Client: The target is an HPr family phosphocarrier protein from Eubacteriales.

Target sequence: MYSVEISVNNATGLHARPAAQLVGKAQKFSSKLIIHYNGKQADIKSIISVLAAGIKSGSVVTLEAEGSDEVEAANAIKELIESFTD

Starting antibody Fv: VH: QVHLVQSGSELKKPGASVKVSCKASGYSISDYVIKWVRQAPGQGLEWMGWIYAKIGQPAYAQGFTGRFVFSLDTSVDTAFLEISSLKTEDTGIYYCATSDFSDSSGGGGDDDGFDVWGRGTLVTVSS VL: QSVLTQPPSASGTPGQSVNISCSGSSSNIGSFLVYWYQQLPGTAPKLLIYRDDERASGVPDRFSGSKSDTSASLAISGLRSEDEADYYCATMGLDPPPNLFGGGTKLTVL

This is the structural model for those sequences.
Amino acid sequence: MYSVEISVNNATGLHARPAAQLVGKAQKFSSKLIIHYNGKQADIKSIISVLAAGIKSGSVVTLEAEGSDEVEAANAIKELIESFTD
Amino acid sequence: QVHLVQSGSELKKPGASVKVSCKASGYSISDYVIKWVRQAPGQGLEWMGWIYAKIGQPAYAQGFTGRFVFSLDTSVDTAFLEISSLKTEDTGIYYCATSDFSDSSGGGGDDDGFDVWGRGTLVTVSS
Amino acid sequence: QSVLTQPPSASGTPGQSVNISCSGSSSNIGSFLVYWYQQLPGTAPKLLIYRDDERASGVPDRFSGSKSDTSASLAISGLRSEDEADYYCATMGLDPPPNLFGGGTKLTVL
């Protein structure tokens, strides 16, 4: 298992188009990818799971990755989320 | 296993309203995303949107943001599709569908997979 | 582009193989997992293939899915008369939460 902290600094948080981009990126990896936020868990391969978590702008979340590509996946997801500008 | 039971056929005149029901049995509907799909006569499948009790607002596909309203009554495990100001082009079969959540050990990324379908409700709109 | 393009029809004889194509773009097939549905005449659709190439429970192994870049394909080997149906590809698009269906392919088994 590999874990990273991710800052969500874009104006809309993980909603709308950022949520769809996150899900699409996550679906390219074989690892299980779970975001922890405010006592909730979100499977980031599921758009409904991401939206239900309600992850807001200004949040710091923890991503856990478990699988053969866990390090690559976690780092790619962190880079993507931290690259959102809107 | 989840089963979705839809209400029977409806015959309506233009300008009327219709409310199609989709009852979940086997589990609580609040644990499932309910997706709605339209199929006009002789045509393909058309995604209308979804509703999920754990998210406040239903989501509607483009073209379905007006006269179409999704709702839930979790006390009877039933989802509803209401269509107001019916037009003849609203004629078609309306399906509810969902994904099996079965357990947390499953993989993610199943939101666009529809593995449980209702039988469909035929709505006919004619003058 | 938020359109999935399928040929409107396909045909084969019993025992033959057929491929049904689904053409999309980087914003849909190139970004998300692809699903295939079978709709027998007068019935609700049934999931055949999920996550690009995995068969749903109870689906025979003569059905297979594949994907490259922005296109997907459903292959049916050893055609049988009960395979006569409409087939739809489906995926997400980048603007949430759209589900996209292809226009459908009517398969005739002669």

Consultant: Every structure and every effect on binding discussed here is a computed prediction, not a measurement.

Client: Numbering each chain sequentially, what happens with light-chain Gly30 to Ala and Ser31 to Asn?

Consultant: Predicted binding is weaker, so the starting design remains the template. There, the Gly30 backbone hydrogen-bonds to target Lys28, while Ser31 grazes the same helix. The mutant cannot be placed reliably, so its contacts offer no explanation.

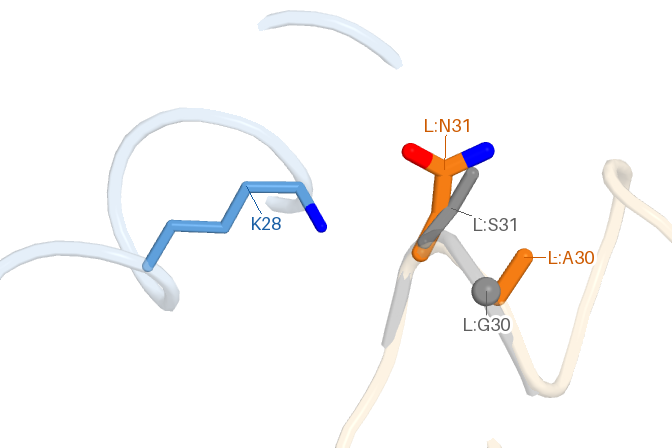
Light-chain Gly30 to Ala and Ser31 to Asn near target Lys28, with old side chains gray, new ones orange and target residues blue. Each close-up shows one of several predicted models, with close polar atoms joined by dashes; the text goes by what most predictions agree on, which may be fewer bonds.

Client: What about heavy-chain Gln57 to Lys and Asp111 to Ile?

Consultant: The modelled interaction gets stronger, and both edits enter the template. Asp111 hydrogen-bonds to target Ser46 and the backbone of Ile47 and Ile48. Nonpolar Ile111 instead rests against target Ser46 and Ser49, while heavy-chain Asp112 takes over the bond to Ser46 and heavy-chain Tyr52 reaches target Ala52. That handover may preserve polar pairing while adding packing. Position 57 makes no lasting contact either way, but its share of the gain is unknown.

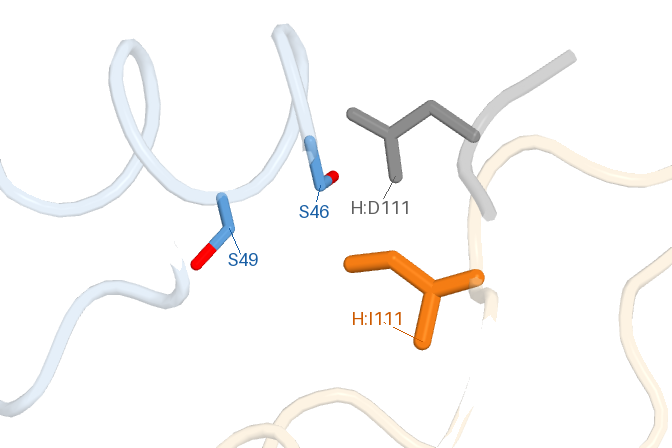
Heavy-chain Asp111 to Ile beside target Ser46 and Ser49, with the old binder overlaid on the new pose.

Client: And heavy-chain Gly107 to Ala with light-chain Phe32 to Trp?

Consultant: Predicted binding is much weaker, and no dependable pose emerges. Phe32 lies against target Ala20, Val23 and Gly24, a helix face that may not accommodate the larger ring. Gly107 only skims the target, though replacing it could restrict its loop.

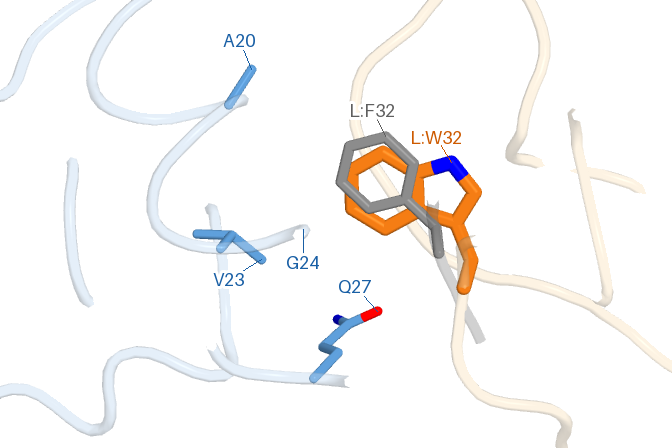
Light-chain Phe32 to Trp beside target Ala20, Val23, Gly24 and Gln27.

Client: How do light-chain Ser31 to Thr and Arg51 to Val fare?

Consultant: The modelled interaction gets weaker. Thr31 meets target Gly24 more closely than serine does, and neither residue at position 51 holds a steady contact. The contacts do not explain the loss.

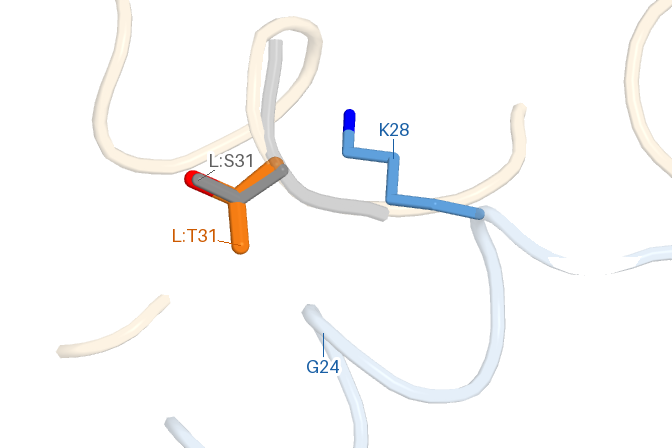
Light-chain Ser31 to Thr near target Gly24 and Lys28.

Client: What of heavy-chain Ile55 to Trp with light-chain Ser31 to Leu?

Consultant: This mutant's predicted binding is far weaker, and its placement is uncertain. In the template, Ile55 fits against nonpolar target Leu51 and Ala52, while Ser31 sits at the fringe of the interface. Both edits add bulk, so crowding at either site is plausible.

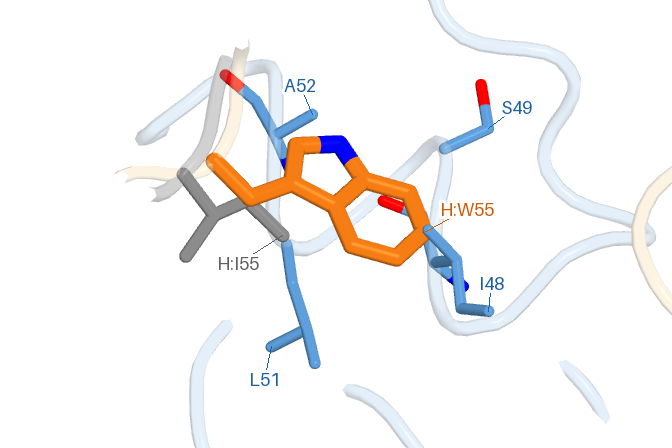
Heavy-chain Ile55 to Trp, overlaid on the template's pose, near target Ile48, Ser49, Leu51 and Ala52.

Client: And heavy-chain Ile111 to Ser with light-chain Leu94 to Tyr?

Consultant: Predicted binding is about the same, and the template stays. Ser111 keeps only a faint contact with target Ser46. Tyr94 lies along target Arg17, Ala20 and Gln21, without the backbone hydrogen bond that Leu94 makes to Arg17. Both edits may be tolerated, or their effects may cancel.

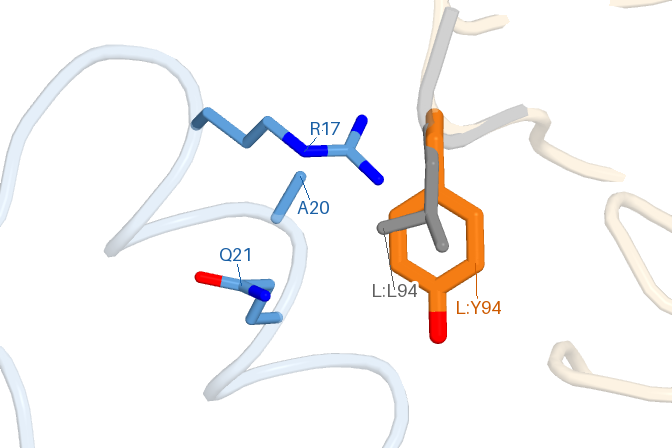
Light-chain Leu94 to Tyr beside target Arg17, Ala20 and Gln21.

Client: What about heavy-chain Gly109 to Tyr with light-chain Leu94 to Ala?

Consultant: Here the modelled interaction gets weaker. Ala94 only brushes target Arg17 and Ala20, probably being too short to cover the surface that leucine or tyrosine reaches. Tyr109, like glycine, scarcely meets target Asp43, but it could contribute indirectly.

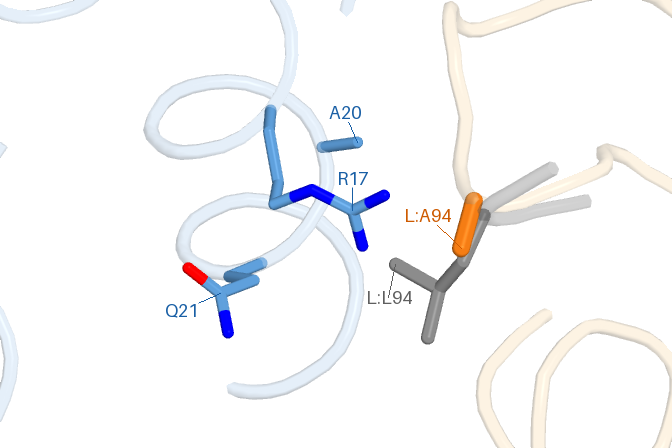
Light-chain Leu94 to Ala beside target Arg17, Ala20 and Gln21.

Client: What follows from heavy-chain Gly107 to Arg and Asp112 to Tyr?

Consultant: Predicted binding is essentially unchanged, so neither is kept. Both new side chains lack steady contacts, and the Asp112 hydrogen bonds to target Ser46 and the Ile47 backbone disappear. Light-chain Met92 gains contact with target Ala20, but it is unclear why the losses cost so little.

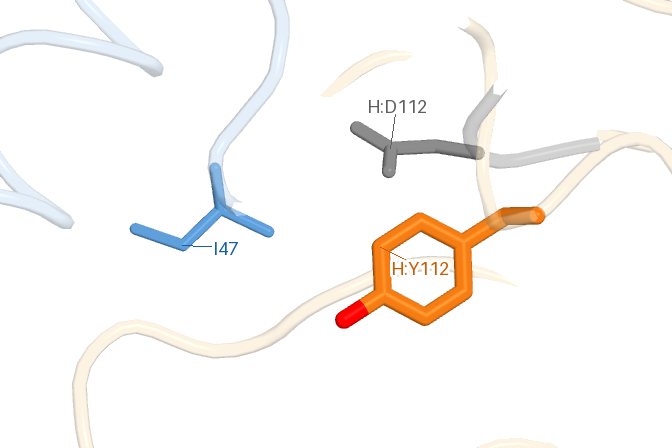
Heavy-chain Asp112 to Tyr near target Ile47, with the old binder overlaid on the new pose.

Client: And heavy-chain Val33 to Ile with Asp112 to Asn?

Consultant: The modelled interaction gets much weaker, leaving no trustworthy pose. Val33 already touches target Ile48, so an extra carbon may crowd it, while Asn112 removes a charge suited to the backbone amide of target Ile47. Since the Tyr112 mutant holds up without that charge, its loss alone is an incomplete explanation.

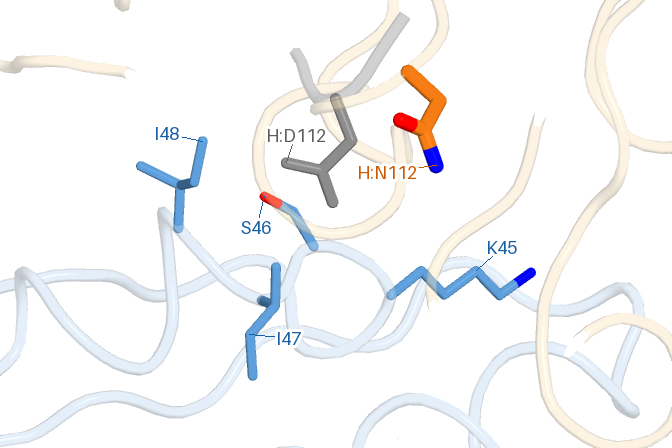
Heavy-chain Asp112 to Asn, overlaid on the template's pose, near target Lys45, Ser46, Ile47 and Ile48.

Client: How about light-chain Ser31 to Leu and Leu33 to Ser?

Consultant: Predicted binding is far weaker, with no reliable arrangement of the complex. Leu33 leans on target Gln27 and hydrogen-bonds to it through the backbone. Serine could keep that bond but offers less packing surface. Leu31 also appears in another much weaker mutant, so either edit may be responsible.

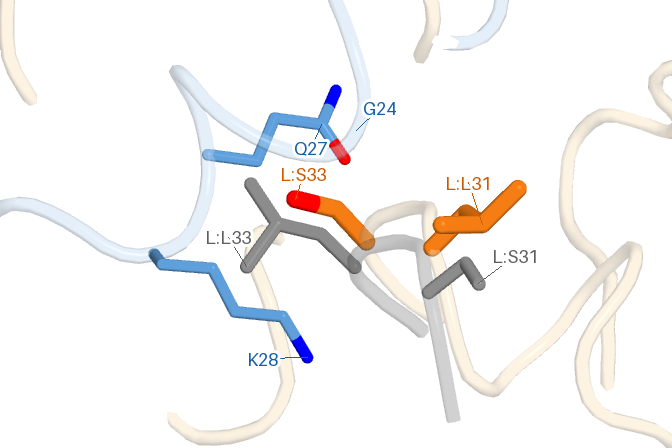
Light-chain Ser31 to Leu and Leu33 to Ser, overlaid on the template's pose, near target Gly24, Gln27 and Lys28.

Client: What do heavy-chain Val33 to Lys and Trp50 to Phe do?

Consultant: They make the modelled interaction weaker, and the pose changes. Both original residues contact target Ile48. In the mutant, Lys33 forms a salt bridge with target Asp43, and Phe50 meets target Ser46. The new charge pair apparently does not make up for the hydrophobic cover they give Ile48 in the template.

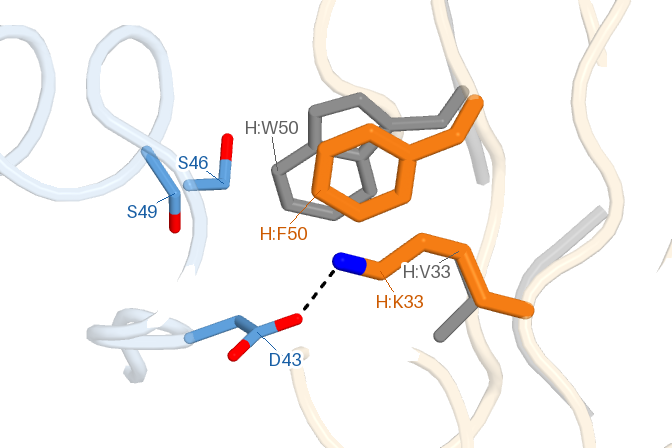
Heavy-chain Val33 to Lys and Trp50 to Phe near target Asp43, Ser46 and Ser49, with the old binder overlaid on the new pose.

Client: And heavy-chain Tyr52 to Phe with Gly106 to Thr?

Consultant: Predicted binding is much weaker. Tyr52 sits against target Ile48 and Ala52, while Gly106 grazes target Lys32, Ile34 and Gln41. The missing hydroxyl or a stiffer loop could matter, but the mutant's pose is too uncertain to tell.

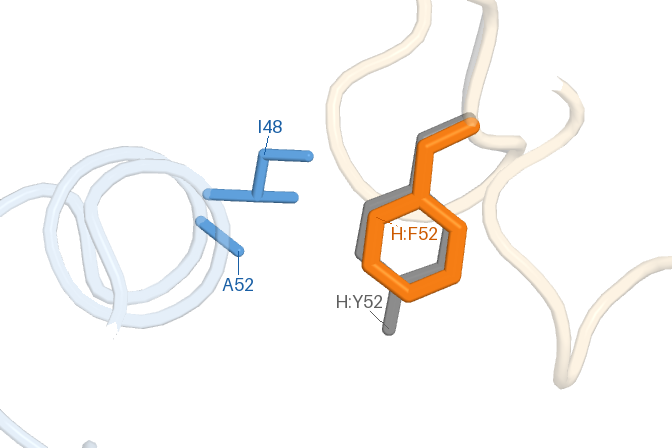
Heavy-chain Tyr52 to Phe beside target Ile48 and Ala52.

Client: What about heavy-chain Gly107 to His with light-chain Phe32 to Tyr?

Consultant: The modelled interaction gets weaker. His107 finds no stable partner. Tyr32 keeps target Val23 but trades Ala20 and Gly24 for Gln27, and light-chain Leu94 loses its packing against target Ala20 and Gln21. Together with the tryptophan mutant, this suggests the helix face prefers a plain phenyl ring, although both mutants also alter Gly107.

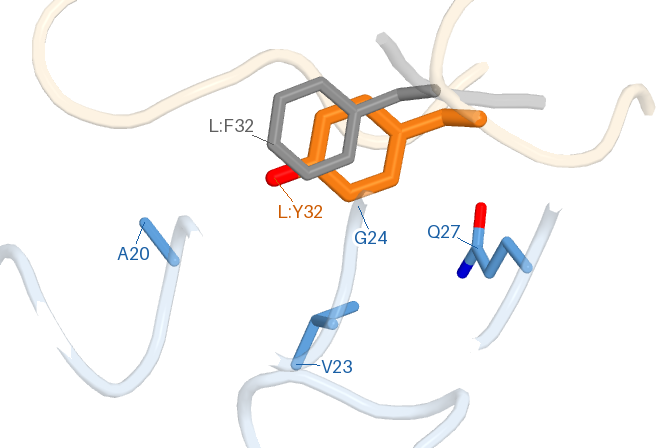
Light-chain Phe32 to Tyr beside target Ala20, Val23, Gly24 and Gln27.

Client: And heavy-chain Val33 to Ile with light-chain Met92 to Lys?

Consultant: Predicted binding is weaker. Ile33 retains contact with target Ile48, but Lys92 gives up methionine's contact with target Ile47, a nonpolar surface that probably suits a charge poorly. Light-chain Leu33 also loses its bond to target Gln27, and light-chain Lys67 approaches the like-charged target Lys28.

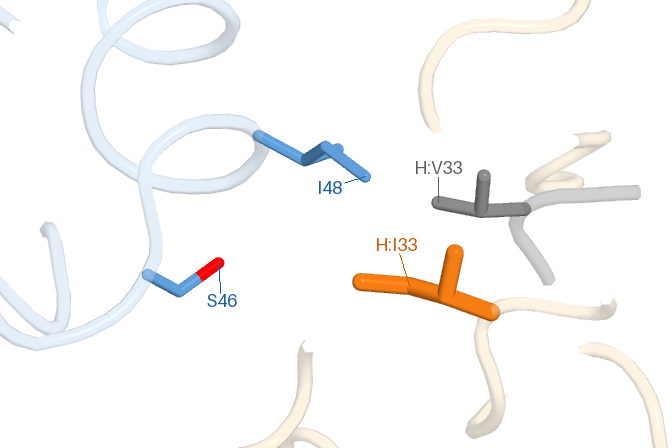
Heavy-chain Val33 to Ile near target Ser46 and Ile48.

Client: How do light-chain Leu33 to Phe and Met92 to Leu fare?

Consultant: The modelled interaction gets much stronger, and both edits join the template. Phe33 keeps the packing and backbone bond with target Gln27 and extends to target Lys45, whose long carbon chain can support a ring. Leu92 maintains the nonpolar contact with target Ile47. Light-chain Arg51 gains a salt bridge to target Asp43, while heavy-chain Ile111 leaves target Ser46 and Ser49. The wider coverage and salt bridge plausibly explain the gain, though neither edit is isolated.

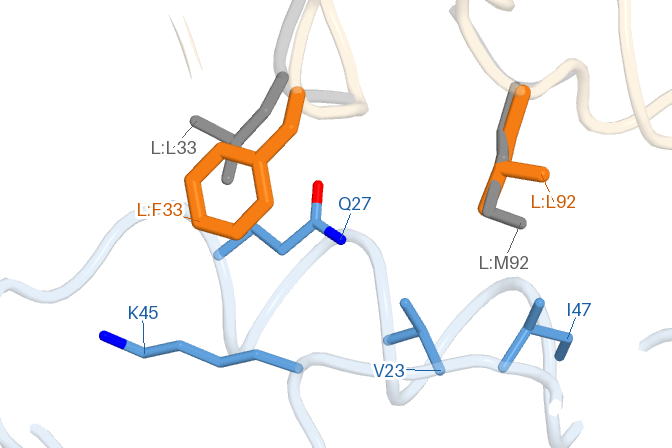
Light-chain Leu33 to Phe and Met92 to Leu among target Val23, Gln27, Lys45 and Ile47.

Client: What of light-chain Ser31 to Ile and Phe33 to Ile?

Consultant: Against the new template, predicted binding is far weaker. Ile31 settles against target Gly24 and Ile33 still holds target Gln27, but the contact with target Lys45 and the salt bridge from light-chain Arg51 both vanish. That supports the idea that the ring's reach matters.

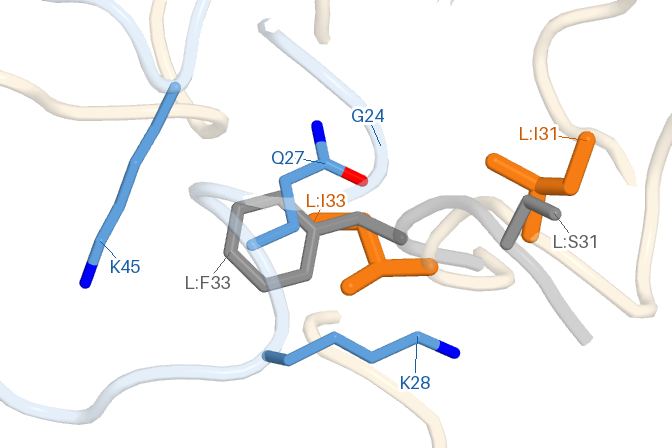
Light-chain Ser31 to Ile and Phe33 to Ile near target Gly24, Gln27, Lys28 and Lys45.

Client: And heavy-chain Asp112 to Leu with light-chain Phe33 to Ser?

Consultant: The modelled interaction gets much weaker, and the mutant has no convincing placement. Leucine cannot accept aspartate's hydrogen bonds from target Ser46 and Ile47, and serine is probably too small to span target Gln27 and Lys45. Either loss may contribute.

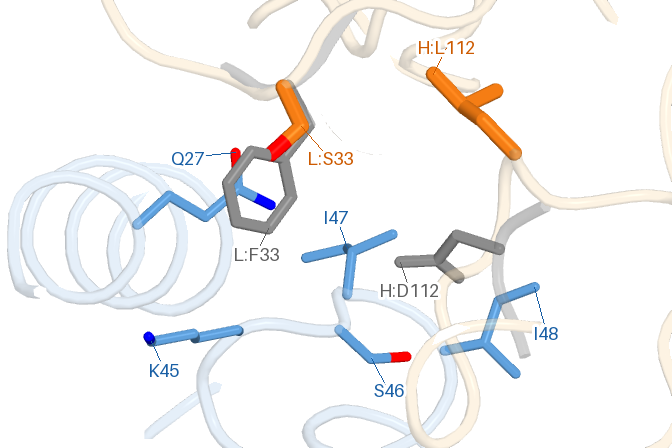
Heavy-chain Asp112 to Leu and light-chain Phe33 to Ser, overlaid on the template's pose, near target Gln27 and Lys45 through Ile48.

Client: What about heavy-chain Tyr32 to Phe and Asp112 to Thr?

Consultant: Predicted binding is weaker. Neither ring at position 32 steadily engages the target, and Thr112 merely brushes target Lys45 and Ser46. Losing aspartate's hydrogen bonds may matter in this template, although the earlier Tyr112 mutant suggests they are not always needed.

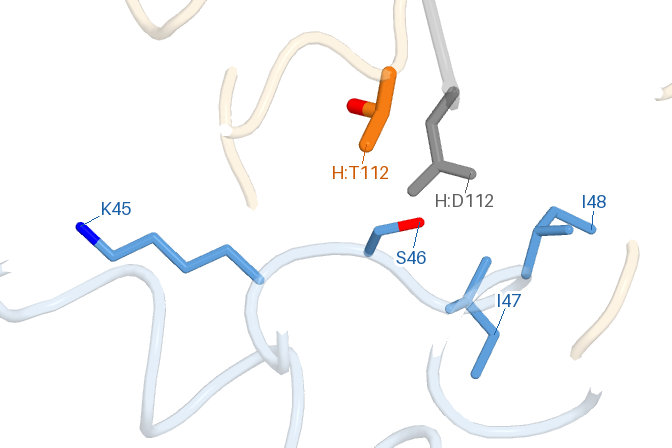
Heavy-chain Asp112 to Thr near target Lys45, Ser46, Ile47 and Ile48.

Client: Which design comes out best overall?

Consultant: The one carrying heavy-chain Gln57 to Lys and Asp111 to Ile, plus light-chain Leu33 to Phe and Met92 to Leu. Its predicted binding is far stronger than the starting design's, with moderate confidence in the modelled interface.

Final sequence: VH: QVHLVQSGSELKKPGASVKVSCKASGYSISDYVIKWVRQAPGQGLEWMGWIYAKIGKPAYAQGFTGRFVFSLDTSVDTAFLEISSLKTEDTGIYYCATSDFSDSSGGGGDIDGFDVWGRGTLVTVSS VL: QSVLTQPPSASGTPGQSVNISCSGSSSNIGSFFVYWYQQLPGTAPKLLIYRDDERASGVPDRFSGSKSDTSASLAISGLRSEDEADYYCATLGLDPPPNLFGGGTKLTVL

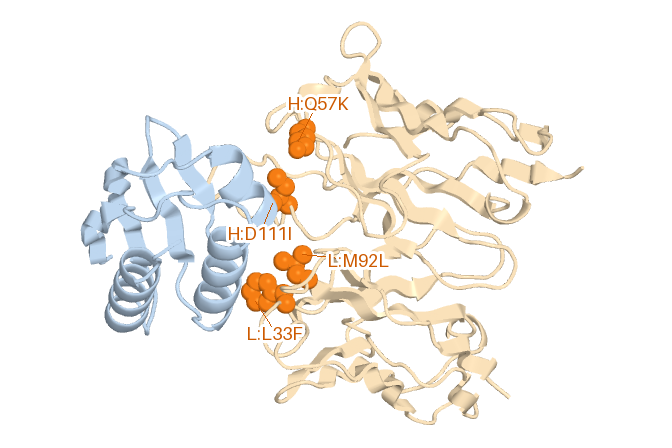
The whole final complex, with the target pale blue, the binder pale orange and side chains that differ from the start as orange spheres.

Client: So what does this target want from a binder?

Consultant: The predictions favor hydrophobic cover over target Ile47, Ile48, Leu51 and Ala52, supplied by heavy-chain Val33, Trp50, Tyr52, Ile55 and Ile111 and light-chain Leu92. On the light chain, they also favor Phe32 against target Ala20, Val23 and Gly24, Phe33 spanning target Gln27 and Lys45, and a sizeable residue such as leucine or tyrosine at 94.

Polar contacts border that packing. Heavy-chain Asp112 bonds to target Ser46 and the Ile47 backbone, light-chain Arg51 pairs with target Asp43, and the light-chain Gly30 backbone bonds to target Lys28.

Because the edits come in pairs, single-position lessons remain inferences. Still, the predictions disfavor lysine at heavy-chain 33 or light-chain 92, extra bulk at heavy-chain 33 and 55 or light-chain 31 and 32, and smaller side chains at light-chain 33 and 94.